Side-chain swaps in a nanobody against a DUF1902 protein

The target is a DUF1902 domain-containing protein from Pseudomonadota.

Target sequence: MLRIFYMDDCEWWIGDATEAEMIAAFQDEYGEREGMEDEVYALSDDLLDSTPFYYDENDLSLTRTFREQLALEDHNDPTPRLFAGTEW

Starting nanobody, numbered sequentially like the target: QVQLVESGGGLVQPGGSLRLSCAASGFTMYYYFVSWVRQAPGEGFEWVSSIFADVIKYDGDSAKGRFTTSRDDAKNTLYLQMSNLQPEDTGVYYCATKVISSSRKGLASWGQGTQVTVSS

This is the structural model for those sequences.
């Protein structure tokens, strides 16, 4: 089952994987980081149903919840991958 | 309209304390990634702490153990309690957030900043 994880550094990833597997994939993409075990966690139902995802960069009135956006993902692909972010 | 307003800065002596506030309007802060960021004169930005939901991360070794970040959800306000302040803590303190999207790019919202000056 795909889950959404807060990873670190303003990114949320999806995967059908353990926290350790999610961290390994994140580090394969961006390099080794210390202390990720203390910061990575799967989102609760409240966060899935209440966190806004901005799906149209040209219209910030258009949002859906993280759960609604997750429903649009390929649930046959378990691979840890970027779901959303907010870079500084 | 998303707004962030910092307050509580000022002039203190070394060893002193300040509590900064960041009042948010136009969004519910709990569901957004929000950060305290500071800039010393002539320097780049240094992240102090970030919060999303119930998890707080502290950045920067020099602030470790002296600063505490908290949020009052009823007031939609983020706090930075600073203690044992030193001259190296001098700078402008901002709170900031950005929208969350698949592109990782989005409009940033920064407050105007509040000046903290630590001087004998």
């Amino acid at each position: 089952m795909l889950r959404i994880f807060y990873m670190d550094d303003c990114e949320w990833w999806i995967g059908d994987a353990t926290e350790a597997e999610m961290i390994a994939a994140f580090q394969d993409e961006y390099g080794e980081r210390e202390g990720m075990e203390d910061e990575v966690y799967a989102l609760s139902d409240d966060l899935l149903d209440s966190t806004p995802f901005y799906y149209d960069e040209n219209d910030l009135s258009l949002t859906r919840t993280f759960r609604e956006q997750l429903a649009l993902e390929d649930h046959n692909d378990p691979t840890p991958r970027l779901f959303a972010g907010t870079e500084w | 309209q998303v707004q962030l307003v910092e307050s509580g800065g000022g002039l203190v002596q070394p060893g002193g304390s300040l509590r900064l506030s960041c009042a948010a309007s136009g969004f519910t802060m709990y569901y957004y990634f929000v950060s305290w960021v500071r800039q010393a004169p002539g320097e780049g930005f240094e992240w102090v702490s970030s919060i999303f939901a119930d998890v707080i991360k502290y950045d920067g070794d020099s602030a470790k153990g002296r600063f505490t970040t908290s949020r009052d959800d009823a007031k939609n306000t983020l706090y930075l309690q600073m203690s044992n302040l030193q001259p190296e803590d001098t700078g402008v303190y901002y709170c900031a957030t950005k929208v969350i999207s698949s592109s990782r790019k989005g409009l940033a919202s920064w407050g105007q900043g509040t000046q903290v000056t630590v001087s004998s």

All structures and outcomes here are a model's predictions, plausible but never checked by measurement.

The first design made the swap F52I in the nanobody's CDR2, where the phenylalanine lay against target Y6, W12, L47 and T51. The predicted call for F52I: binding was sharply down. The model could no longer place the nanobody reliably. Isoleucine is hydrophobic too, so this patch probably needed the breadth of an aromatic ring. The starting sequence remained the baseline.

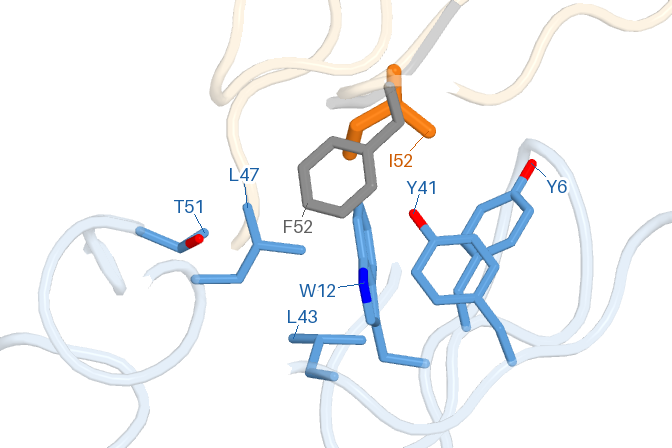
F52I near target Y6, W12, L47 and T51, with the old side chain gray, the new one orange and target residues blue. Dashes in these pictures mark polar contacts in a single prediction; a bond that most other predictions lack is treated as absent in the text.

Next came Y31N in CDR1. The tyrosine hydrogen-bonded to target D46 and rested on L47 and S50. Y31N was a predicted loss for binding, and it left the pose uncertain. Asparagine can form hydrogen bonds, but it likely could not replace the ring's cover over L47. The baseline stood.

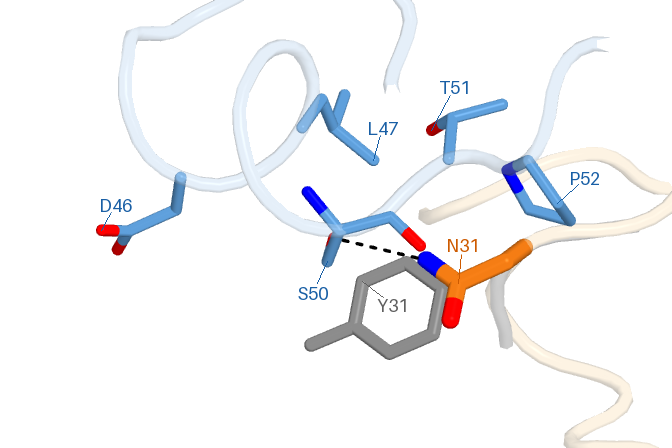
Y31N beside target D46, L47 and S50.

R104I changed a CDR3 arginine that formed a salt bridge with target E11, touched L82 and G85, and hydrogen-bonded to the target's Y30 and E87 backbone. In the model, R104I kept affinity about the same. The isoleucine sat elsewhere, against target Y54, D56 and E57, and nanobody S103 lost its hydrogen bond to E57. The new arrangement may have offset the missing salt bridge. The swap was not kept.

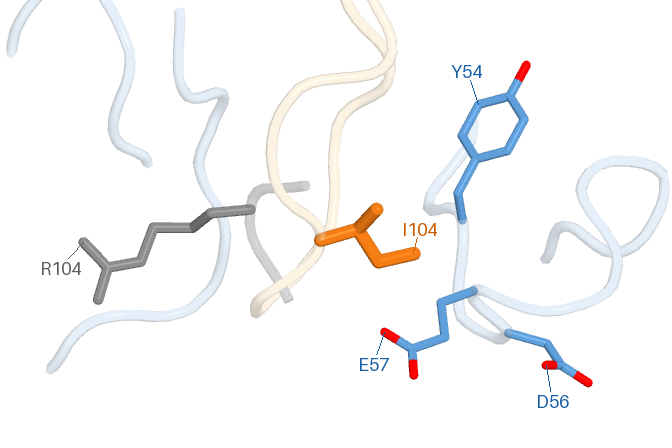
R104I with target Y54, D56 and E57, the old binder overlaid on the new pose.

Y31Q returned to the CDR1 tyrosine that met target D46, L47 and S50. Here the prediction was that binding was far down, and again no dependable pose emerged. With both amides falling short, a polar tip alone seemed a poor substitute for the aromatic ring. Why glutamine fared worse than asparagine was unclear. Tyrosine stayed.

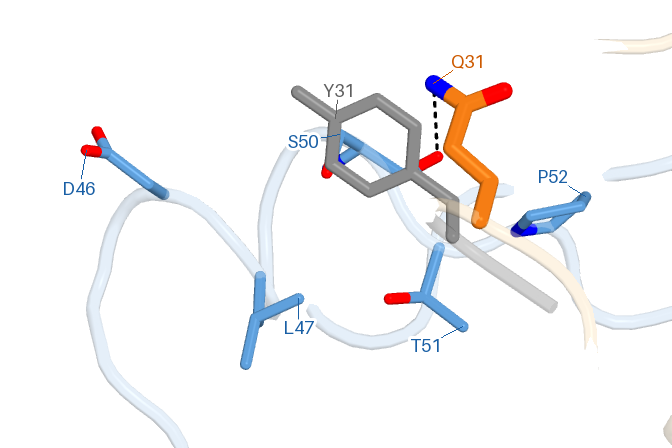
Y31Q beside target D46, L47 and S50.

S103P replaced the CDR3 serine that hydrogen-bonded to target E57. It was a large loss for predicted binding, with no trustworthy placement of the nanobody. That bond had also vanished in R104I at no net cost, so the likelier problem was proline's restricted backbone distorting the loop. The serine was retained.

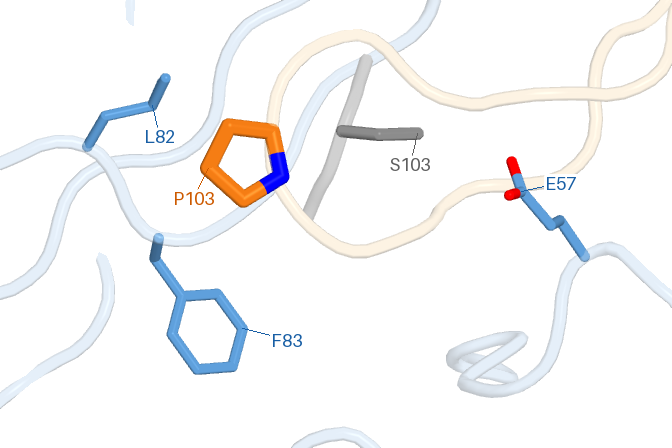
S103P with target E57, L82 and F83.

I100A shortened a CDR3 side chain that touched target W12, F66 and T86, at a position whose backbone paired with that of target Y54. The swap left computed affinity roughly unchanged. Alanine still reached W12 and F66 and kept the backbone hydrogen bond, which suggested that the main chain mattered more here than side-chain bulk. The baseline did not change.

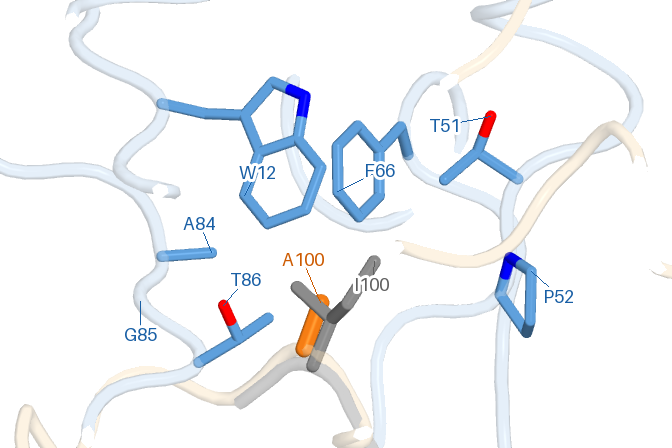
I100A among target W12, F66 and T86.

K98E reversed a charge in CDR3. The lysine lay along target E87 and W88 and hydrogen-bonded to the E87 backbone. The model's call for K98E: binding was strongly up. The glutamate hydrogen-bonded to target T86 and nestled against T86 and W88. Elsewhere, nanobody A108 reached target Y54 and the nanobody's Y31 backbone bonded to T51, while hydrogen bonds from nanobody Y31, Y32 and R104 to target D46, Y54 and Y30, respectively, were lost.

Simple charge matching would not have suggested a glutamate against such an acidic target, so a better overall seating of the loops may have been responsible. K98E became the baseline.

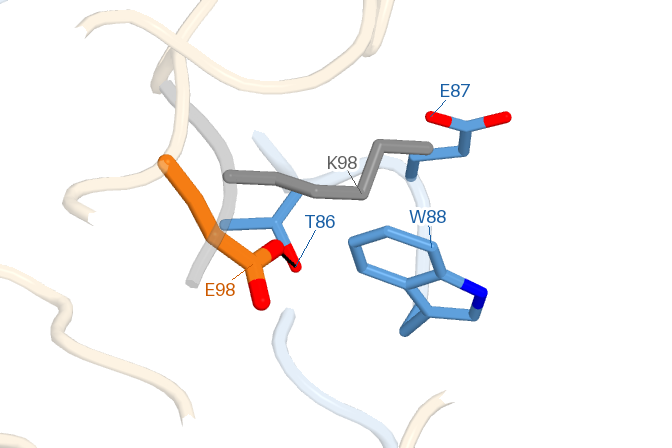
K98E with target T86, E87 and W88.

On that background, F33V trimmed a CDR1 ring that contacted target Y6, C10, W12 and T86. F33V was a large predicted gain for binding. Valine gave up Y6 but kept the rest. Nanobody K57 traded salt bridges with target D8 and E39 for hydrogen bonds to the backbone of D9 and W88, and nanobody E98 lost its bond to T86, so that bond was evidently dispensable. The ring may have crowded this spot, with valine letting the surfaces settle together. The baseline now carried K98E and F33V.

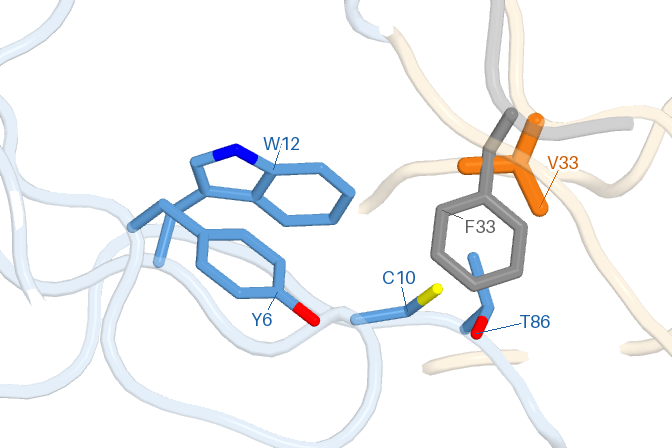
F33V against target Y6, C10, W12 and T86.

G106N added a side chain to a CDR3 glycine whose backbone hydrogen-bonded to target E87. It lowered modelled affinity substantially. Asparagine leaned on E87 without making that bond, and nanobody K57 lost its bond to the target's D9 backbone. The loop probably relied on glycine's small size or backbone freedom. The swap was dropped.

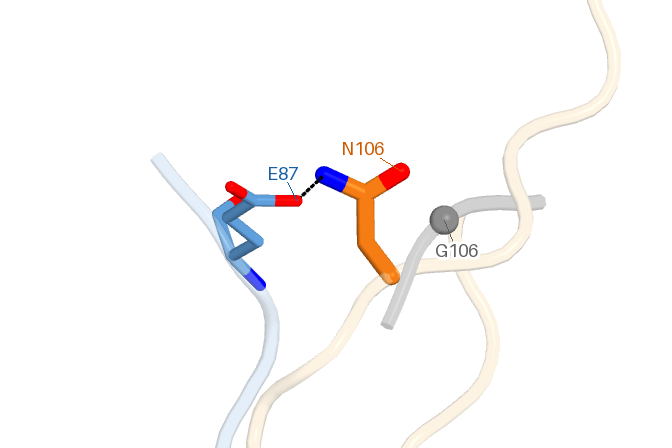
G106N next to target E87.

G106A put just a methyl group on the same glycine, the one bonded to target E87. The computed call was that binding was down. Alanine only grazed E87, and nanobody E98 regained its bond to target T86 but came off W88. Both replacements lost the backbone bond and the larger cost more, consistent with a turn that had little room to spare. Glycine stayed.

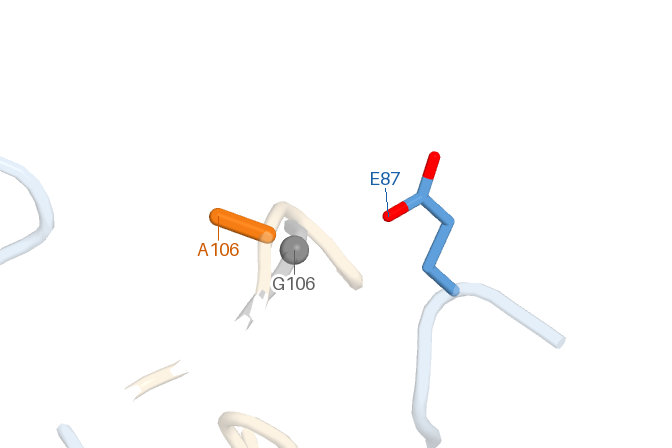
G106A next to target E87.

K105Y changed the neighboring CDR3 lysine, which had only slight contact with target E87. K105Y was about binding-neutral in the prediction. Tyrosine hardly engaged E87 either. Nanobody E98 recovered its bond to target T86, while nanobody G106 lost its bond to E87 and S101 left target Y54. This side chain seemed peripheral, and losing the G106 bond was apparently not always costly. The baseline held.

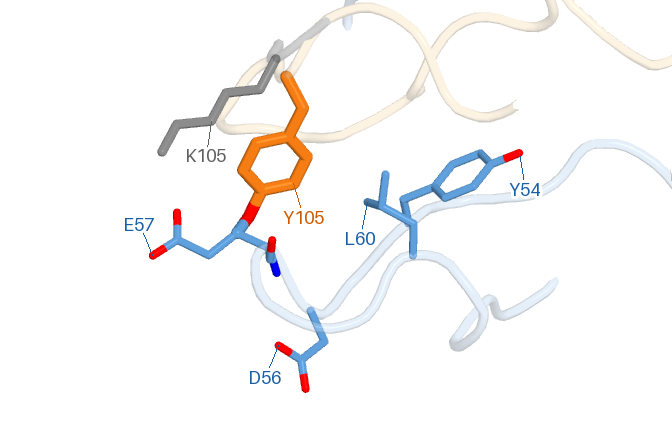
K105Y with target Y54, D56, E57 and L60.

Y32L replaced a CDR1 tyrosine that sat against target P52. The swap lowered predicted affinity. Leucine still touched P52, but nanobody K57 lost its bond to the target's D9 backbone, and new contacts from nanobody E98 to T86 and K105 to E57 did not compensate. Aromatic rings stack well on proline, which leucine likely could not match. It was not adopted.

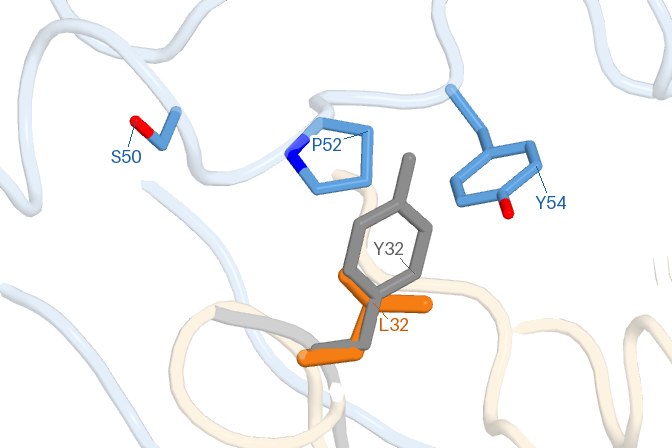
Y32L with target S50, P52 and Y54.

Y32K tried a charged chain in place of that same ring on target P52. The modelled call for Y32K: binding was steeply down. Lysine also reached P52, but nanobody K57 lost its bonds to the target's D9 and W88 backbone, and nanobody E98 slipped off W88. A flexible, charged residue was presumably an even poorer partner for proline than leucine. The tyrosine remained.

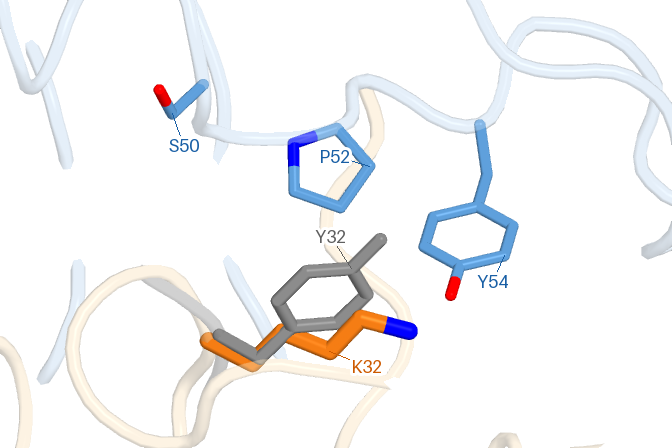
Y32K with target S50, P52 and Y54.

F52W enlarged the CDR2 ring lying on target Y6, W12, L47 and T51. F52W was a predicted gain for binding. Tryptophan kept those contacts, extended to target L43 and hydrogen-bonded to T51. Nanobody I100 also picked up target P52, although nanobody Y30 left L47, S101 left Y54 and the Y31 backbone lost its bond to T51. Taken with F52I, this suggested a broad patch that rewarded aromatic area, with the indole NH as a bonus. F52W joined the baseline.

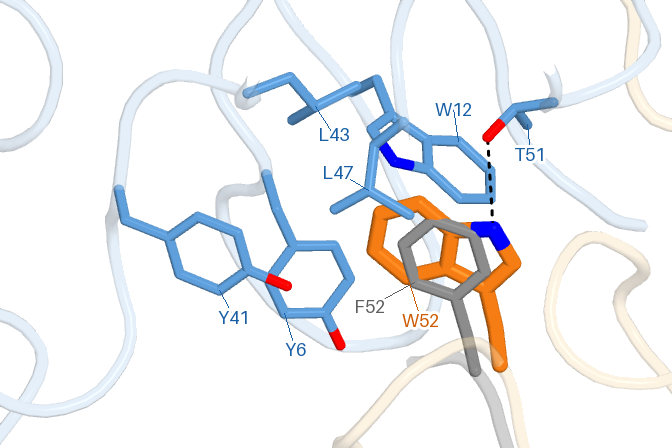
F52W among target Y6, W12, L43, L47 and T51.

V99S made a CDR3 position polar where valine had touched target Y54 and L60. In the prediction, it kept affinity essentially unchanged. Serine retained Y54 but not L60, while nanobody S101 returned to Y54 and E98 lost contact with target W88. The hydrophobic contact with L60 probably contributed little. Valine stayed in the baseline.

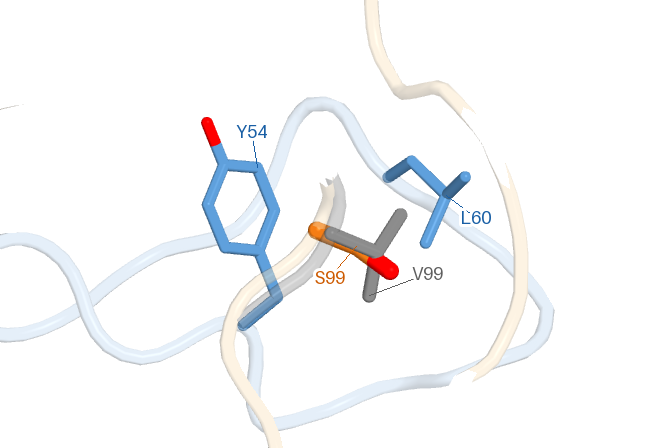
V99S beside target Y54 and L60.

A108S added a hydroxyl to the CDR3 alanine resting on target Y54. The predicted call for A108S: binding was about flat. Serine hydrogen-bonded to Y54 and reached L60, but nanobody R104 lost its backbone pairing with target E87. The changes may simply have canceled out, and the swap was not carried forward.

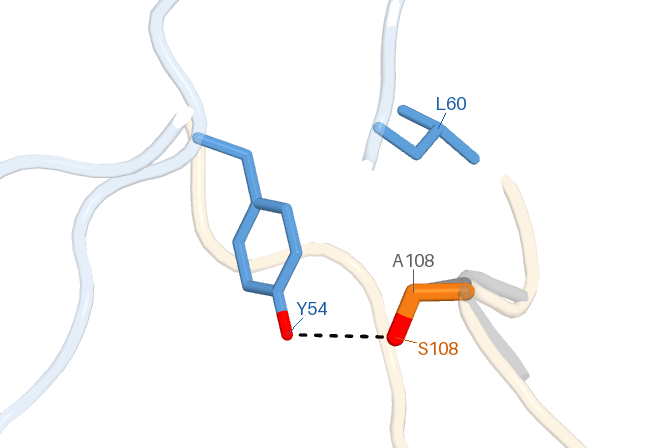
A108S beside target Y54 and L60.

The best design overall combined K98E, F33V and F52W. Its predicted binding was far better than that of the start, and its interface was modelled with confidence.

Final sequence: QVQLVESGGGLVQPGGSLRLSCAASGFTMYYYVVSWVRQAPGEGFEWVSSIWADVIKYDGDSAKGRFTTSRDDAKNTLYLQMSNLQPEDTGVYYCATEVISSSRKGLASWGQGTQVTVSS

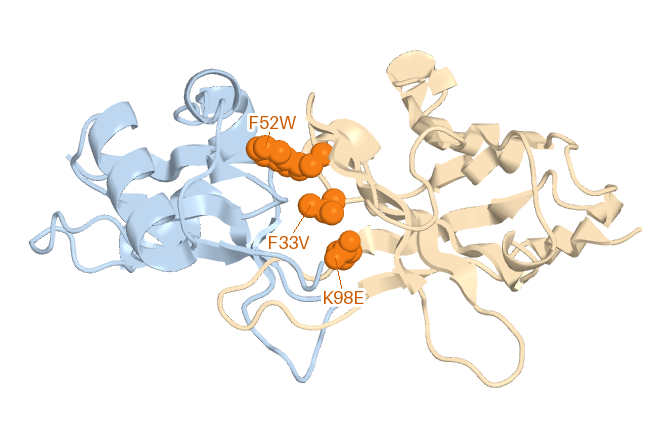
The final complex, with the target pale blue, the nanobody pale orange and the side chains changed from the start as orange spheres.

For this target, the predictions favor a large aromatic at nanobody position 52, with tryptophan the best of those tried, covering target Y6, W12, L43, L47 and T51. They also favor tyrosine at nanobody 31, against target D46, L47 and S50, and at 32, against P52. Bigger was not always preferred: nanobody 33 did better with a compact valine against target C10, W12 and T86, and 98 did better with glutamate than lysine beside T86 and W88.

In the final model, CDR3 was also held by backbone hydrogen bonds from nanobody 100, 101, 104 and 106 to target Y54, G85 and E87, while the nanobody's framework residues V37 and W47 met target W88. The predictions favor preserving the shape of that loop, with glycine at 106 and no proline at 103. Nanobody positions 99, 100, 104, 105 and 108 each tolerated the one swap tried, without clear benefit. The main things to avoid, going by the model, are non-aromatic replacements at nanobody 31, 32 and 52, a bulky ring at 33, and swaps that stiffen or crowd the CDR3 turn.